Client: The target is a bacterial Cupin 2 conserved barrel domain protein. What is the site like?

Target: MSGQEGVQPGPEQQASVRVIKPSQFDANTPQTPGMERIAAVSRELAGSQGIWAGITVVQPQVASGVHHHGELETVIYVVSGHSQVRWGEGMQYSEEVEPGDFIYIPPFVPHQEINPSPDTSSRWVIIRTGQEPIVVNLEPEASVSKIEENKATHPQL

Starting minibinder, 65 residues: RRSPPYEIRAVREGGELVYRVVRGDERLAERLREYLRKYQPADPIAQEYYRKVRAALRELERRLR

Folding the sequences together gives this model.
Amino acid sequence: MSGQEGVQPGPEQQASVRVIKPSQFDANTPQTPGMERIAAVSRELAGSQGIWAGITVVQPQVASGVHHHGELETVIYVVSGHSQVRWGEGMQYSEEVEPGDFIYIPPFVPHQEINPSPDTSSRWVIIRTGQEPIVVNLEPEASVSKIEENKATHPQL
Amino acid sequence: RRSPPYEIRAVREGGELVYRVVRGDERLAERLREYLRKYQPADPIAQEYYRKVRAALRELERRLR
């Protein structure tokens, strides 16, 4: 091998600072109806080893399923819109979140992300401590209680 | 791979939510041991799930023997 051919970008070059521009983001990720996940920092896009980072856009009135991310820690930063997070065995804990808030989600804690707005999408930055989370959906009877009670808010409200 | 290699499910047993490994192998067991070793939660809610994972791992380990 000649020295010229061996001067290809190697591990040292891959370890340098990377700026990932929006035109490079990868929207070809597993998608949930009404929730678009867009990868920005991943092994494929940036060469990161542990950290994964991306953007999620959540349409009005859309909620995730009740789930957890296995052994990974998750941080969410709310860029815009109104959001609600629920957590715990029966989703009995909840918090309203506003732009500028951070959310820390511990490993294995079941949670749900909700955009309660009737007309405004929300946008989040999501950071995880790994590339391949073990996503476990909880069984239907373990998820949030039904919203069939007449005293509960209607979707259009 | 078409299907996920690992699945941990939450099921209700006797009024308590428990974690069960539906599909897992020694590599999953190693990941769970690493989590249990590194993550030492002080938060009571996180401690509850830490204990659930420890129990699920013990059951998986018995299955793998």

Consultant: It is mostly loops, with hydrophobic residues such as Pro107, Phe108 and Leu138 among several glutamates. The structures are predictions, and every verdict on binding is computed from them, not measured.

Client: What does Tyr39His do in the binder's loop?

Consultant: Predicted affinity falls sharply. Tyrosine rests against target Pro107, whereas histidine meets Glu73 instead, so losing the ring's contact with proline may be the cost.

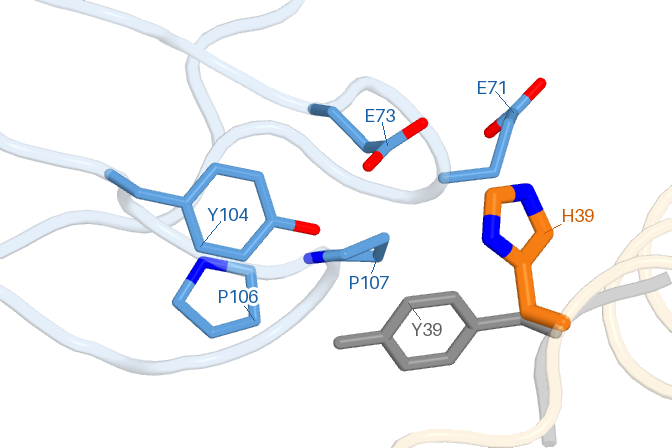
Tyr39His near target Glu73 and Pro107, with the old side chain gray, the new orange and target residues blue. Here and below, any dashes link polar atoms that lie close in one sampled model; the discussion ignores those that don't recur across predictions.

Client: And Ile8Leu + Tyr39His + Tyr49Ala?

Consultant: This is predicted to destabilize the complex greatly. Originally, Ile8 in the binder's first strand and Tyr49 in its second helix both touch target Phe108. The edited binder has no reliable placement, so contacts cannot assign blame.

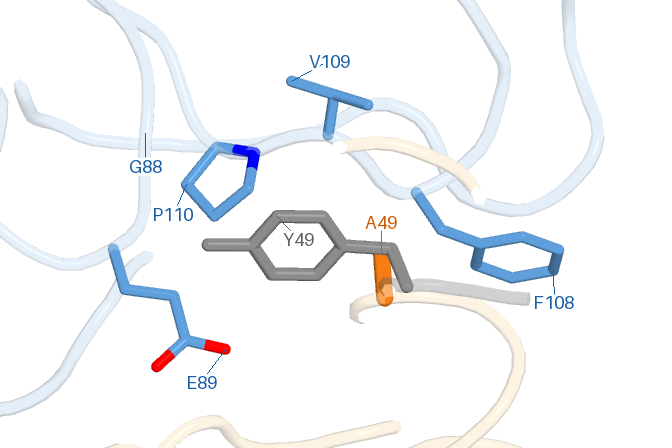
Tyr49Ala near target Glu89, Phe108 and Pro110.

Client: What about Tyr35Val, in the first helix?

Consultant: Expected affinity falls steeply. Tyrosine lies against target Glu71, Pro107 and Phe108. Valine is probably too short to replace it, though this design's binding position is uncertain.

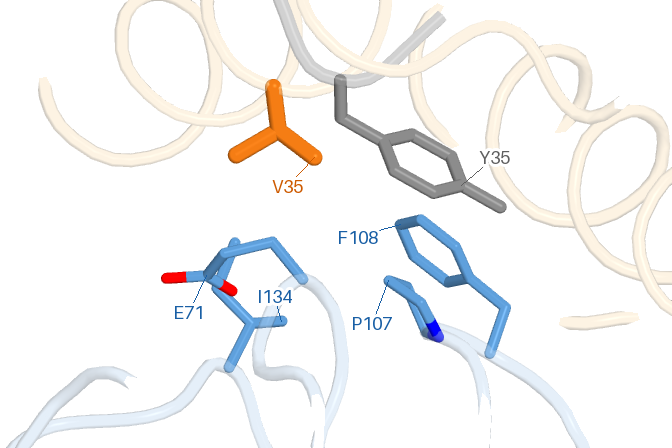
Tyr35Val near target Glu71, Pro107 and Phe108.

Client: Ala10Val, in the first strand?

Consultant: Predicted affinity falls. Either residue touches target Leu138, but binder Arg31 loses its contacts with target Glu132 and Ile134. The added bulk may shift the binder.

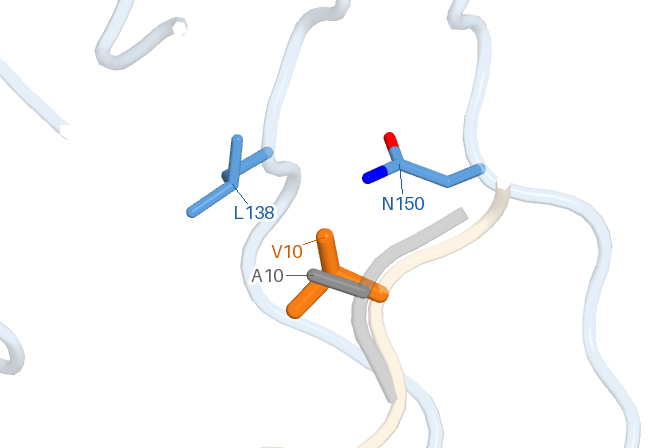
Ala10Val near target Leu138 and Asn150, with the old binder overlaid on the new pose.

Client: How does Leu28Asn + Leu32Gly + Tyr49Trp fare?

Consultant: It is predicted to destabilize the complex severely, leaving no dependable pose. The first-helix leucines normally cover target Ile134 and Phe108, respectively. Losing them could matter, as could tryptophan's bulk, but the effects cannot be separated.

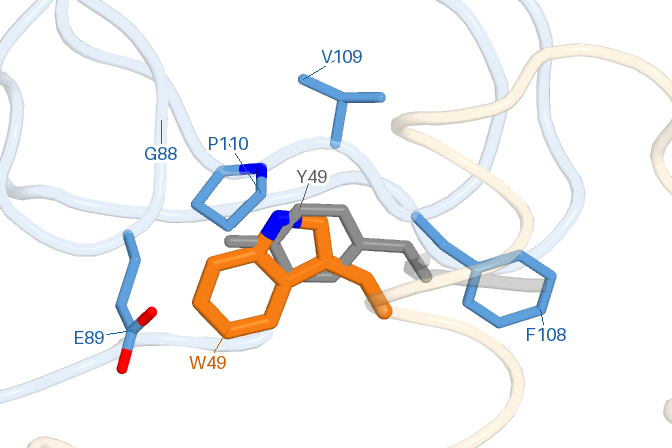
Tyr49Trp near target Glu89, Phe108 and Pro110.

Client: Ile45Leu, in the second helix?

Consultant: Modelled affinity falls. Isoleucine reaches target Trp87 and Tyr93, while leucine keeps only Tyr93, suggesting that shape matters as well as hydrophobicity.

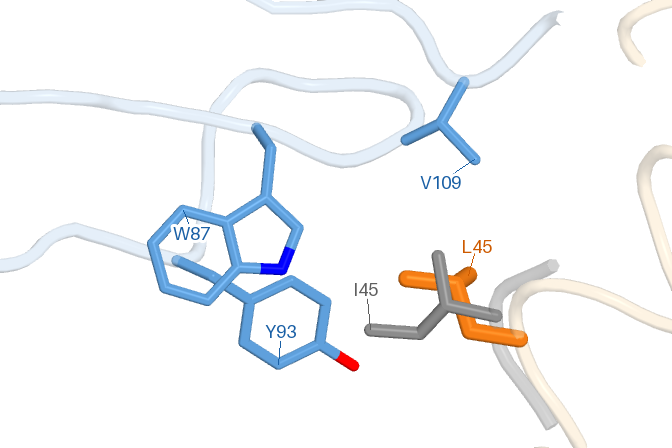
Ile45Leu near target Trp87, Tyr93 and Val109.

Client: What about Tyr39His + Tyr49Ala + Tyr50Arg?

Consultant: Predicted affinity rises, and this becomes the working design. His39 keeps the contact with target Pro107. Ala49 still touches target Phe108, but gives up Val109, Pro110 and a hydrogen bond to Glu89's backbone. Position 50 has no persistent target contact before or after. Elsewhere, binder Arg12 gains a hydrogen bond to Glu89's backbone, and binder Leu17 reaches target Leu138, so the interface may resettle. The first two edits also appear in an unfavorable combination, which suggests that context matters; none earns the credit alone.

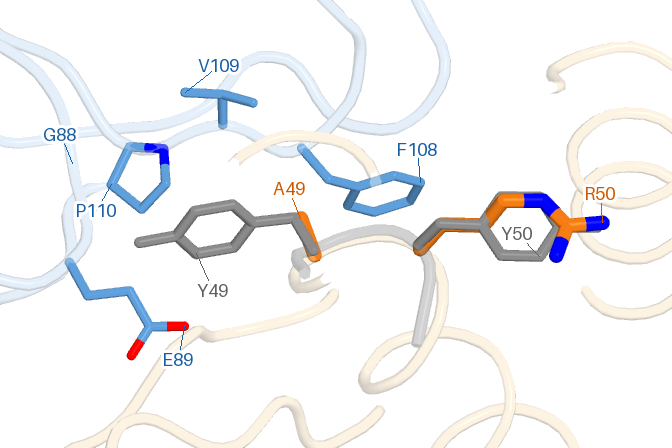
Tyr49Ala + Tyr50Arg with target Glu89, Phe108 and Pro110.

Client: Lys52Pro, in the second helix?

Consultant: Computed affinity falls a long way. The lysine's salt bridge to target Glu89 disappears, and proline, lacking a backbone amide hydrogen, probably distorts the helix too.

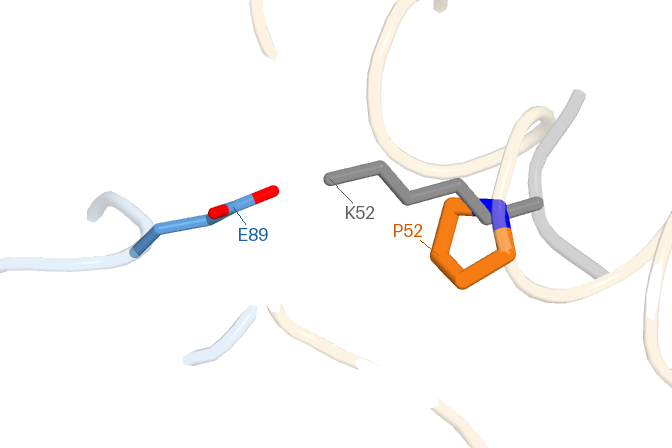
Lys52Pro near target Glu89.

Client: Tyr6Glu, in the loop before the first strand?

Consultant: It is predicted to stabilize the complex and joins the working design. Neither residue touches the target consistently, and binder Arg31 and Leu32 lose contacts, so the interface does not explain the gain.

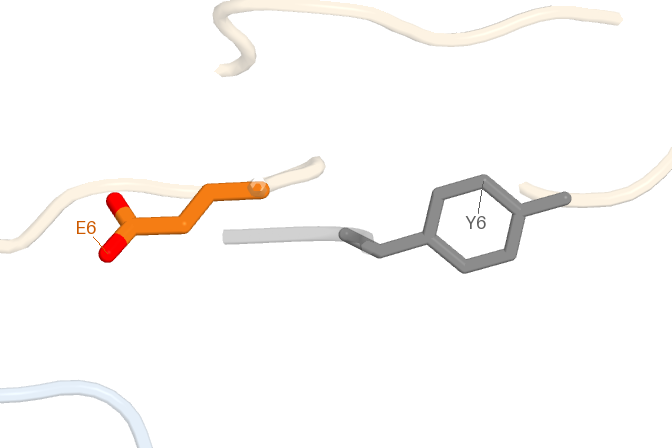
Tyr6Glu, with no target residue close enough to draw.

Client: And Arg12Trp + Arg31Ser + Ile45Val?

Consultant: Together they lower predicted affinity. In the first strand, Trp12 touches target Glu89 and Glu141 and hydrogen-bonds to Glu139's backbone, but arginine's Glu141 salt bridge and Glu89 hydrogen bond are gone. In the first helix, Ser31 trades a salt bridge with target Glu71 for a hydrogen bond. Val45 adds contact with target Trp87. Removing positive charge beside these glutamates is a plausible cause, though no edit is isolated.

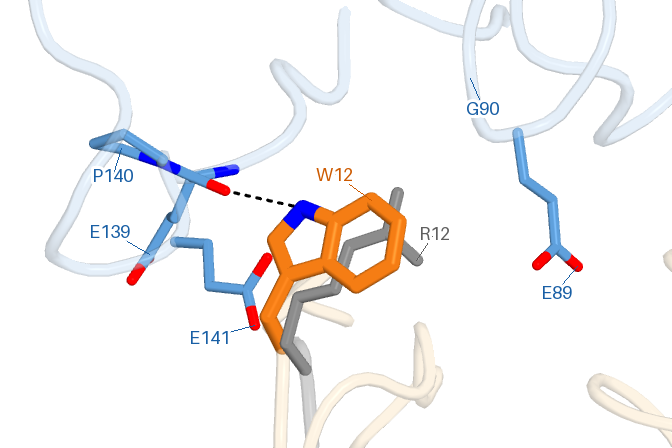
Arg12Trp near target Glu89, Glu139 and Glu141.

Client: What does Ala49Gln do?

Consultant: Predicted affinity holds about level, so alanine stays. Glutamine adds a hydrogen bond to target Glu89 and contact with Pro110, while binder Tyr19 loses its bond to target Phe108's backbone. Gains and losses may cancel.

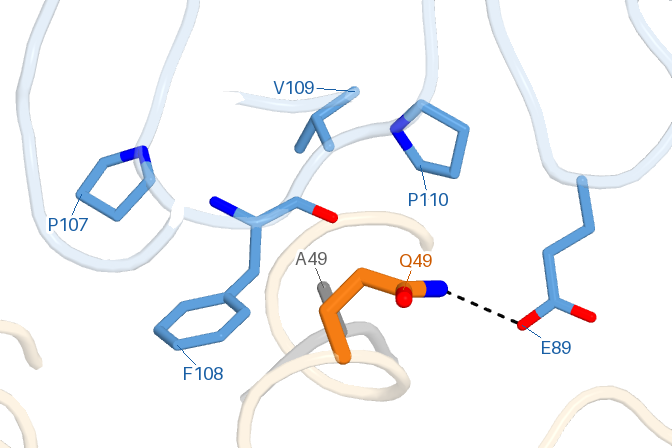
Ala49Gln near target Glu89, Phe108 and Pro110.

Client: Ile8Leu by itself?

Consultant: Expected affinity rises, and the working design takes the edit. Isoleucine only grazes target Phe108 and Val136, whereas leucine settles against both. Branching farther from the backbone seems to suit this hydrophobic patch.

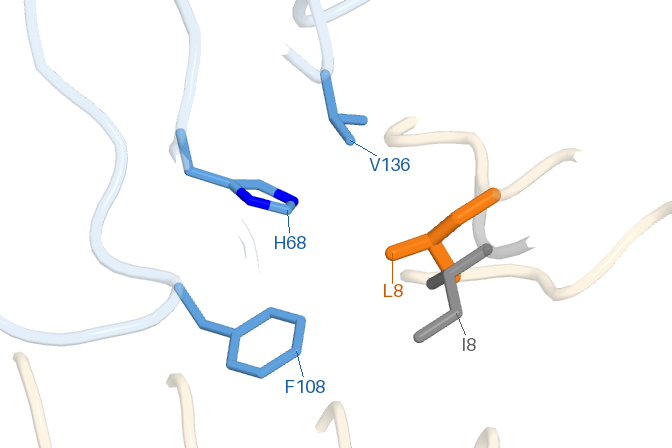
Ile8Leu near target His68, Phe108 and Val136.

Client: How about Leu8Tyr + Glu13Asp + Tyr19Phe?

Consultant: That is predicted to destabilize the complex strongly. Tyr8 touches more of the target and hydrogen-bonds to its Glu71, while Asp13 loses a faint contact with target Glu141. In the second strand, Phe19 stays against target His68 and Phe108 but lacks the hydroxyl that bonds to Phe108's backbone. That loss, or crowding at position 8, could be responsible.

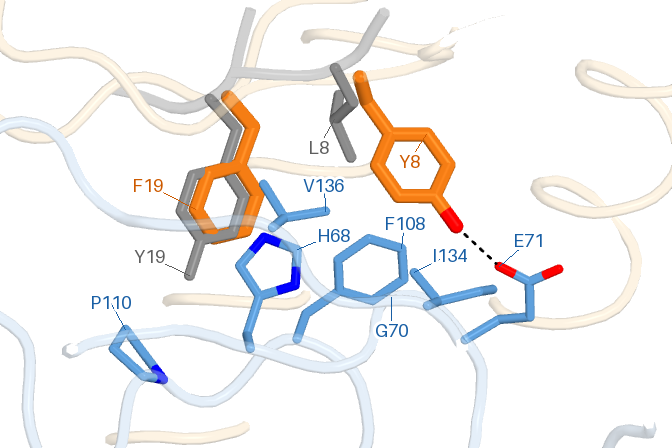
Leu8Tyr + Tyr19Phe near target His68, Glu71 and Phe108.

Client: Leu17Phe, in the second strand?

Consultant: There is a large fall in predicted affinity. The ring keeps target Glu89 and Leu138 and adds Pro110, but binder Ala10 and Arg12 lose hydrogen bonds to the backbones of target Glu139 and Glu89, respectively. It may wedge the first strand away.

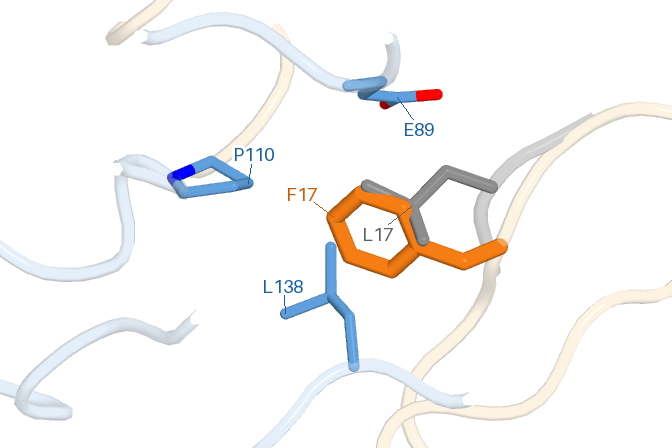
Leu17Phe near target Glu89, Pro110 and Leu138.

Client: And His39Trp?

Consultant: Modelled affinity falls sharply. Tryptophan retains target Glu73 and Pro107 and adds Tyr104 and Pro106, yet binder Tyr35 loses target Glu71. The larger ring perhaps disturbs its neighbor's fit.

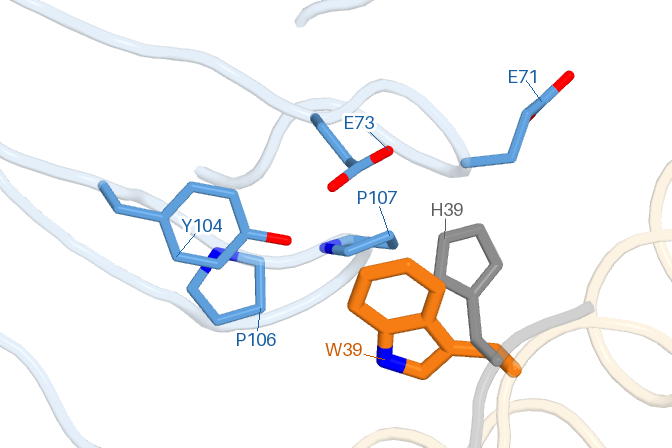
His39Trp near target Glu73, Tyr104, Pro106 and Pro107.

Client: Arg9His, in the first strand?

Consultant: The edit is predicted to destabilize the complex greatly. Arginine forms a salt bridge with target Glu139; histidine, shorter and mostly neutral, makes no lasting contact. Binder Ala10 also loses its backbone hydrogen bond with Glu139, suggesting that the bridge holds the strand in place.

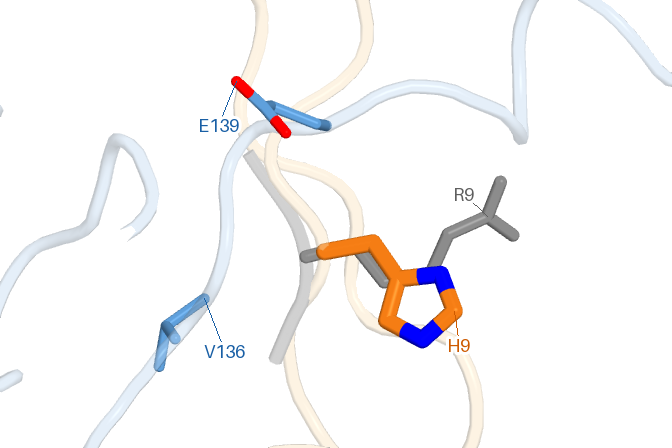
Arg9His near target Val136 and Glu139.

Client: What about Ile45Thr?

Consultant: Predicted affinity falls. Isoleucine here touches target Tyr93 and Val109, and threonine keeps only Val109. It is probably too small and polar for this patch.

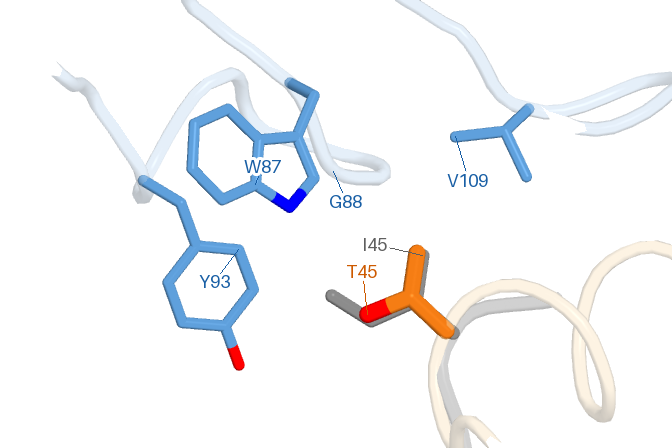
Ile45Thr near target Trp87, Tyr93 and Val109.

Client: Which design is best overall?

Consultant: The one carrying Tyr6Glu + Ile8Leu + Tyr39His + Tyr49Ala + Tyr50Arg. Its predicted affinity is far above the starting design's, and its interface is modelled with confidence.

Final sequence: RRSPPEELRAVREGGELVYRVVRGDERLAERLREYLRKHQPADPIAQEARRKVRAALRELERRLR

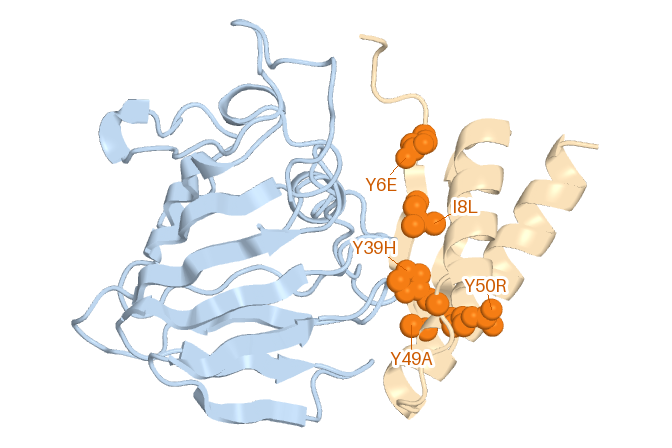
The final complex, with the target pale blue, the binder pale orange and side chains that differ from the start as orange spheres.

Client: So what does this target want from a binder?

Consultant: The predictions favor a fitted hydrophobic surface around target Phe108, supplied by binder Leu8, Tyr19, Leu32, Tyr35, Ala49 and Val53. Position 35 appears to need its ring, Tyr19's hydroxyl may matter, and position 49 accepts alanine or glutamine. Nearby, they favor binder Leu17 against target Leu138, and binder Ile45 against target Tyr93 and Val109. Binder His39 sits on target Pro107, but is favored only alongside its companion edits.

They also favor long, positive side chains: binder Arg9, Arg31 and Lys52 pair with target Glu139, Glu71 and Glu89, respectively. Backbone hydrogen bonds from binder Ala10 and Arg12 tie the first strand to the target's loop.

The predictions argue against removing those charges, putting proline in the second helix, or adding bulk at binder positions 10, 17 and 39, where larger side chains can cost their neighbors existing contacts.